Recognition of chorismate mutase by a designed minibinder

The target was a bacterial chorismate mutase: MKHPADCESIEDVREAIDALDREIIYLIGSRARYVEVAAHFKTGEESVRATARQRTMLETRRRWADENGLDPDVIESLYRTLLSYFIDREMQEWRET

The starting binder had 63 residues: SGMTREERVVYYRELAEDNAAFLRRLENRPGAAGSPLLQALIQQAIKHVRLFRSLLAEAEAEQ

The site was largely helical. The target offered basic R55 and R80, acidic D71, D73 and E76, several serine and threonine hydroxyls, and nonpolar surface at V74, I87, M91 and W94. Two binder helices lay across it. All structures and binding effects described here were computed, not measured. Each round modified the baseline, the best design up to that point.

Round 1 changed N to R at position 19, where the binder's first helix hydrogen-bonded to target R80. For this variant, the interface was predicted to bind far worse, and the baseline stood. No reliable bound arrangement emerged, perhaps because a longer, positive side chain now faced an arginine.

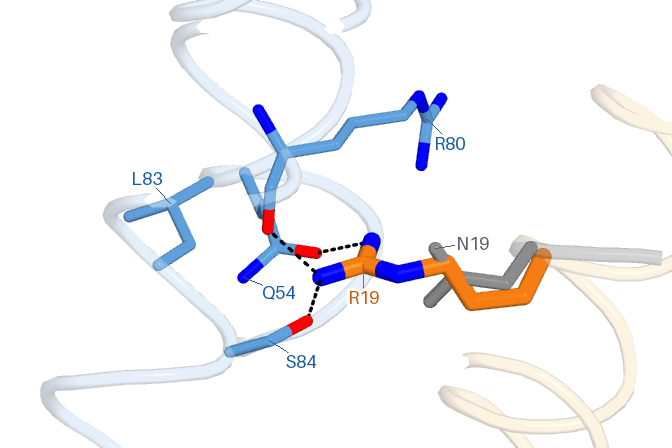
N to R at position 19, with the old side chain gray, the new one orange, and target Q54, R80, L83 and S84 blue. Only one of the repeated predictions is pictured each time, with dashes for its possible hydrogen bonds; the description keeps to bonds found in a majority of the models.

Round 2 combined E to R at position 14 with L to K at position 15. Both original residues touched target T51, the glutamate with a hydrogen bond, and the leucine also reached target I87. With these replacements, predicted binding weakened sharply, and both were discarded. The binder could not be placed with confidence. Burying a lysine was a plausible cost, although neither change was tested alone.

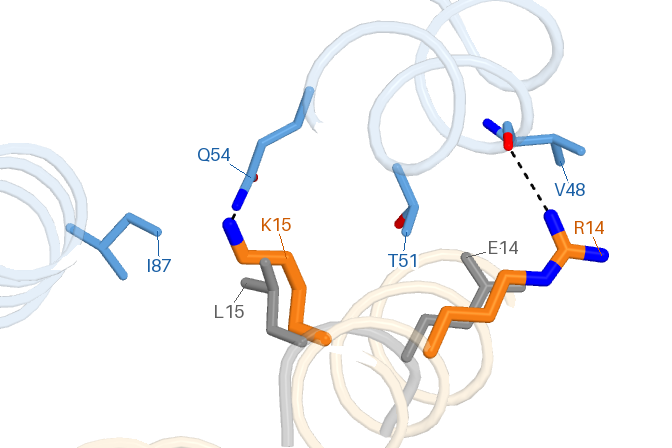
E to R at position 14 and L to K at position 15, near target T51 and I87.

Round 3 changed Y to F at position 12 and F to H at position 22. The tyrosine had grazed target I87 and M91, while the phenylalanine lay against target E76, S77 and R80. This binder was predicted to engage less tightly than the baseline and was dropped. Binder F12 met target M91, and binder H22 traded packing on target S77 for a hydrogen bond, possibly a poor exchange.

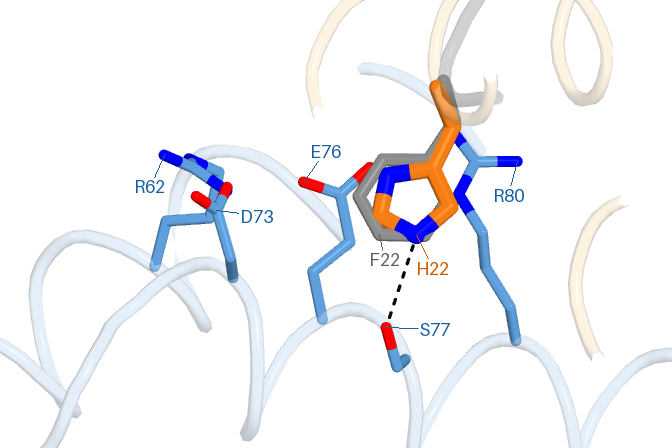
F to H at position 22, beside target E76, S77 and R80.

Round 4 altered the second helix, with Q to N at position 44 and F to Y at position 52. The glutamine had hydrogen-bonded to target T81, and the phenylalanine rested on target S84 and I87. The modelled grip tightened, making this the baseline. The shorter amide kept its bond, and the tyrosine stayed on target I87. A hydrogen bond appeared between binder E7 and target S47, but neither replacement could be credited separately.

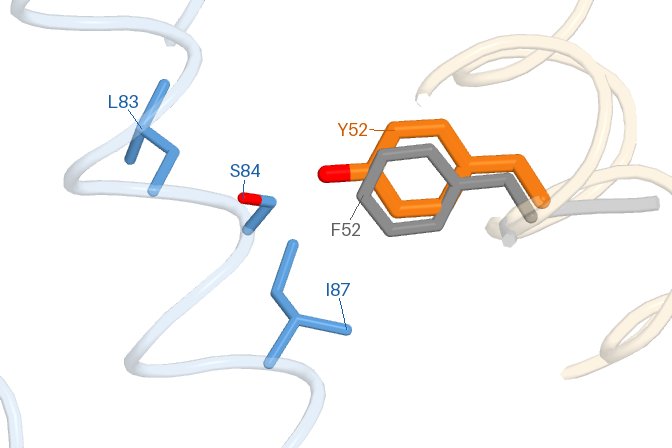
F to Y at position 52, beside target L83, S84 and I87.

Round 5 introduced G to Q at position 2 and L to W at position 37. The glycine had brushed target K42 and T43, and the leucine target V74. Built from the baseline, the variant was predicted to be neither stronger nor weaker and was not kept. The tryptophan settled against target V74, while the glutamine remained peripheral.

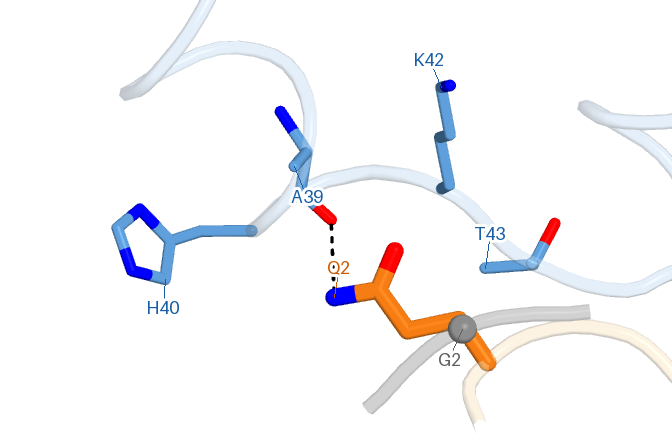
G to Q at position 2, near target H40 and K42.

Round 6 tested Y to F at position 12 alone, where the tyrosine skimmed target I87 and M91. The interface was predicted to bind better, and the replacement was carried forward. The ring now packed against target M91, suggesting that this nonpolar patch preferred it without the hydroxyl. That also implicated the histidine in round 3.

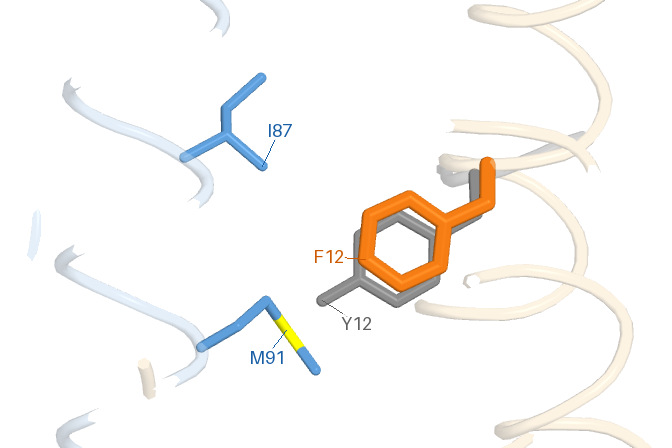
Y to F at position 12, beside target I87 and M91.

Round 7 changed Y to Q at position 11 and D to Q at position 18. The tyrosine had covered target A50 and T51 and hydrogen-bonded to Q54, while the aspartate formed salt bridges with target R55 and R80. With this pair, computed binding weakened, and the baseline stood. Binder Q11 scarcely reached the target, and binder Q18 met both arginines without a charge. Lost packing and lost ion pairing were both plausible causes.

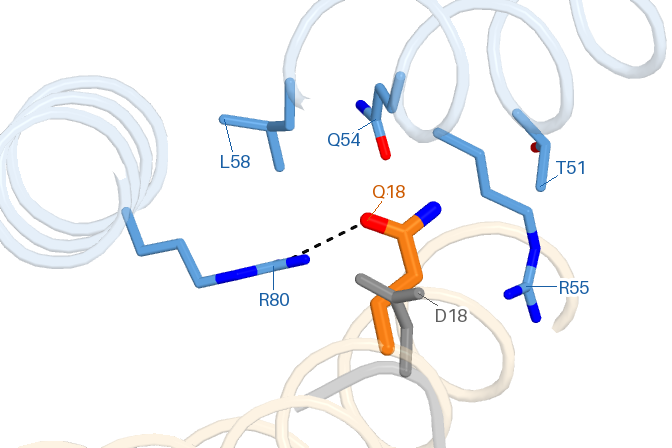
D to Q at position 18, near target R55 and R80.

Round 8 changed Q to R at position 43, a second-helix site without lasting target contact. This binder was predicted to engage about as tightly as the baseline and was set aside. The arginine likewise found no partner.

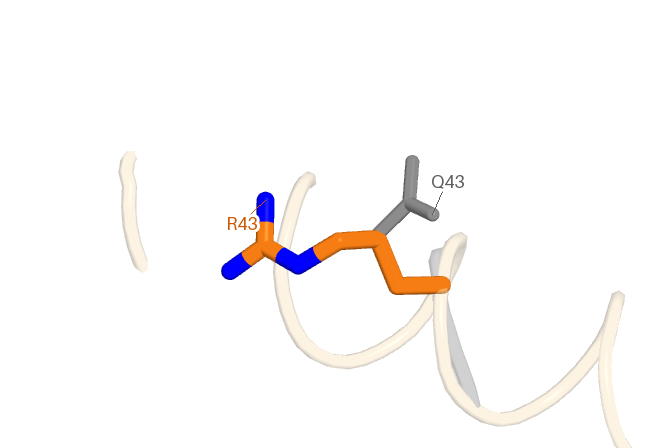
Q to R at position 43, with no target residue near enough to draw.

Round 9 paired D to Y at position 18 with H to L at position 48. The aspartate had bridged target R55 and R80, and the histidine touched target R80 and T81 and hydrogen-bonded to S84. The modelled grip loosened greatly, and neither was kept. The tyrosine lay against target R55, L58 and R80, and the leucine against R80 alone. Packing apparently could not replace the polar interactions.

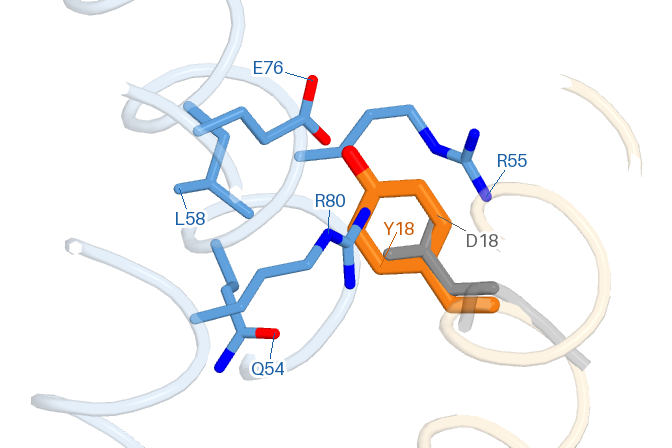
D to Y at position 18, near target R55, L58 and R80.

Round 10 changed R to Q at position 25 and L to F at position 41. The arginine had formed salt bridges with target E59 and E76, and the leucine touched target V74. The variant was predicted to be a much weaker binder and was discarded. The glutamine hydrogen-bonded to target D73 and the phenylalanine met target V74 and S77, perhaps too little to offset the lost bridges.

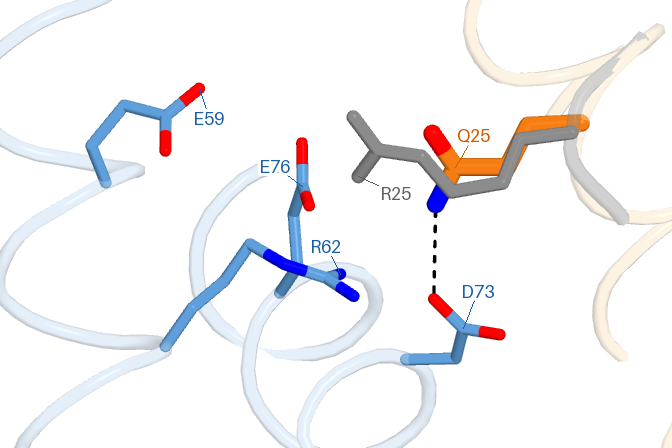
R to Q at position 25, near target E59, D73 and E76.

Round 11 changed G to Y at position 2, in a loop by then free of persistent target contact. The interface was predicted to bind about the same, so glycine stayed. The ring found no stable resting place on the target.

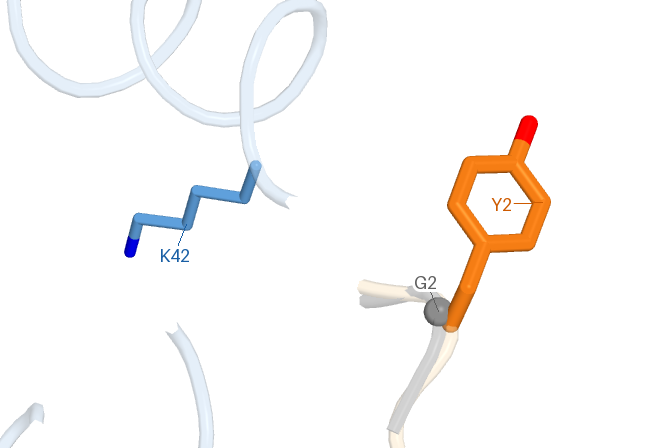
G to Y at position 2, near target K42.

Round 12 tried G to W at position 2, the same unengaged site. With tryptophan, computed binding held steady, and the baseline remained. The indole reached target K42, an edge contact that seemed worth little.

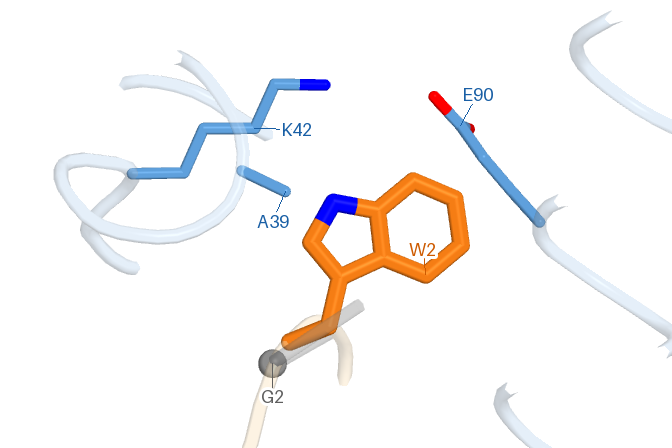
G to W at position 2, near target A39, K42 and E90.

Round 13 combined R to I at position 29 with N to L at position 44. The loop arginine had paired with target D71 and D73, and the asparagine hydrogen-bonded to target T81. This binder was predicted to engage less tightly than the baseline and was dropped. The new side chains only grazed target D73 and T81, respectively, and their inability to form polar bonds probably mattered.

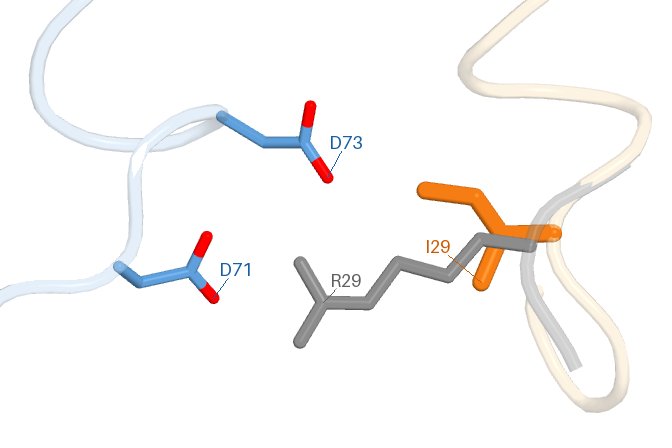
R to I at position 29, near target D71 and D73.

Round 14 changed E to R at position 62, where the binder's tail brushed target W94. The modelled grip neither tightened nor loosened appreciably, and glutamate stayed. The arginine made no lasting contact, which likely explained the tolerance of reversed charge.

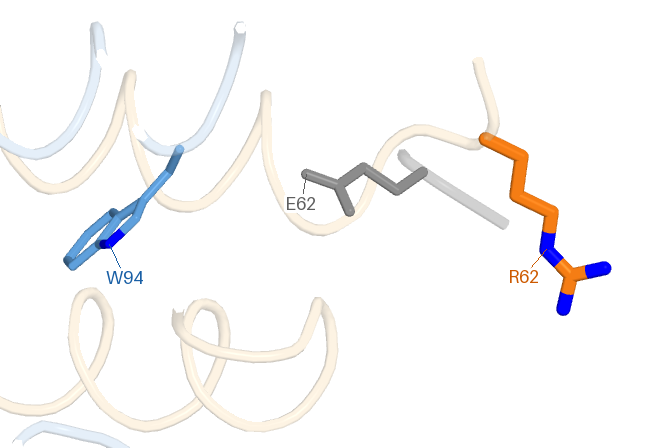
E to R at position 62, near target W94.

Round 15 changed F to H at position 12 and R to E at position 25. The phenylalanine had rested on target M91, and the arginine bridged target E59 and E76. The variant was by far the weaker binder in prediction and was rejected. The histidine hardly reached target I87 and M91, and the glutamate lost contact, plausibly repelled by the target's acids.

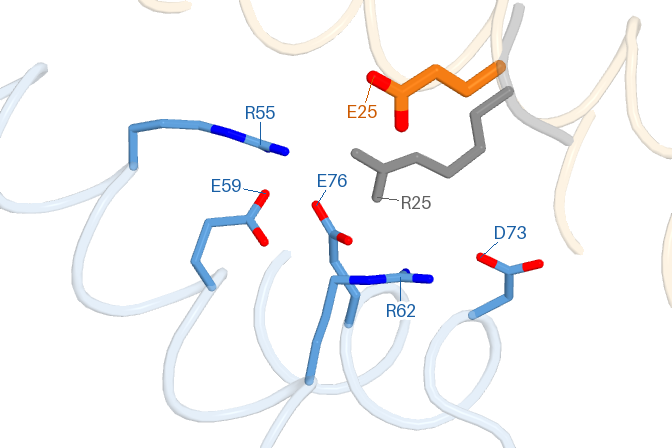
R to E at position 25, near target E59, R62 and E76.

Round 16 introduced G to N at position 2 and L to T at position 38, in the second helix. Neither original residue held a steady target contact. The interface was predicted to bind better, and both entered the baseline. Neither new residue engaged the target, although binder R29 gained packing on target D73, and binder L37 on target V74. The effect may have been indirect, and its cause remained unclear.

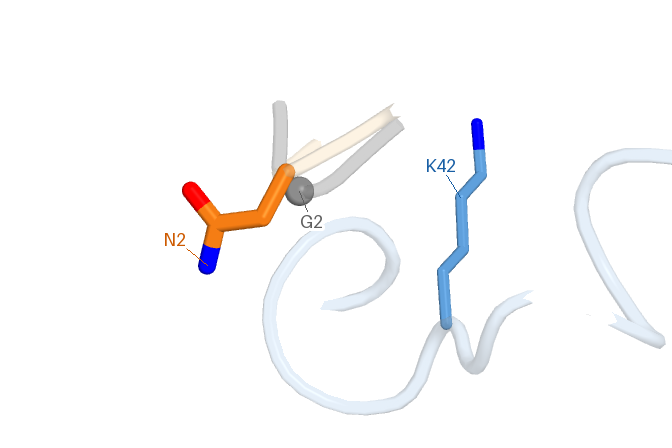
G to N at position 2, near target K42.

Round 17 paired F to S at position 22 with H to N at position 48. The phenylalanine had covered target E76, S77 and R80, and the histidine target R80 and T81. With both replacements, predicted binding weakened greatly, and the baseline stood. The serine touched only target R80, while the asparagine hydrogen-bonded to target S84. Lost ring packing was a likely cost.

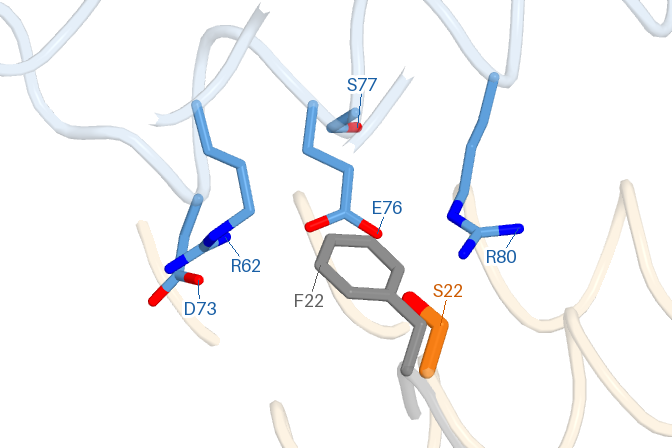
F to S at position 22, beside target E76, S77 and R80.

Round 18 combined V to I at position 9, which lacked steady target contact, with H to N at position 48, again over target R80 and T81. This binder was predicted to engage about as tightly as the baseline and was not adopted. The isoleucine stayed clear, and the asparagine again bonded to target S84, suggesting that the serine had driven the loss in round 17.

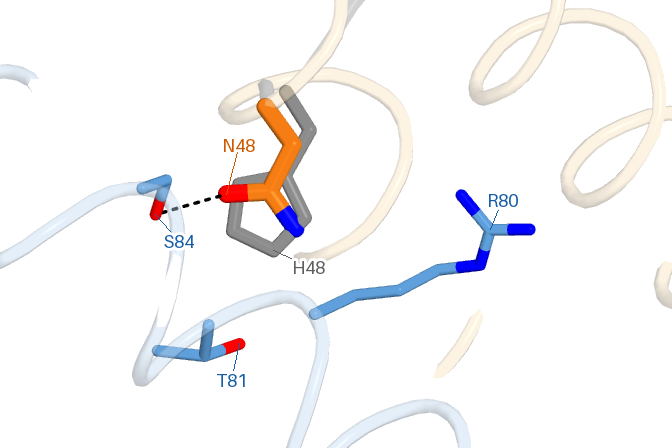
H to N at position 48, beside target R80, T81 and S84.

The best design came from round 16. It carried N2, F12, T38, N44 and Y52 and was predicted to bind far better than the start: SNMTREERVVYFRELAEDNAAFLRRLENRPGAAGSPLTQALIQNAIKHVRLYRSLLAEAEAEQ

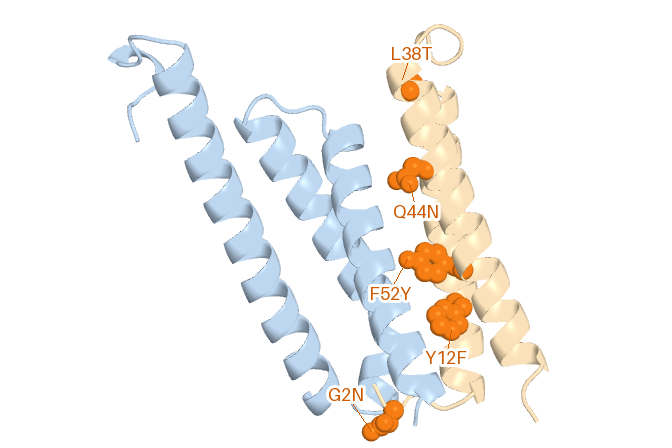
The final complex, with the target pale blue, the binder pale orange, and side chains differing from the start as orange spheres.

Overall, the predictions favored a binder that matched the target's charges, with aspartate at 18 facing target R55 and R80, and arginines at 25 and 29 facing the acidic patch. They favored phenylalanine at 12 against target M91 and at 22 over target E76, S77 and R80, along with tyrosine at 11 and 52, leucine at 15, and short amides at 19 and 44. Most of these preferences were inferred from paired replacements. Binder position 48 tolerated asparagine, while bulk at 2 and arginine at 43 or 62 added nothing evident. The predictions disfavored removing the salt bridges, adding positive charge near target T51 and R80, and making binder positions 12 and 22 smaller or more polar.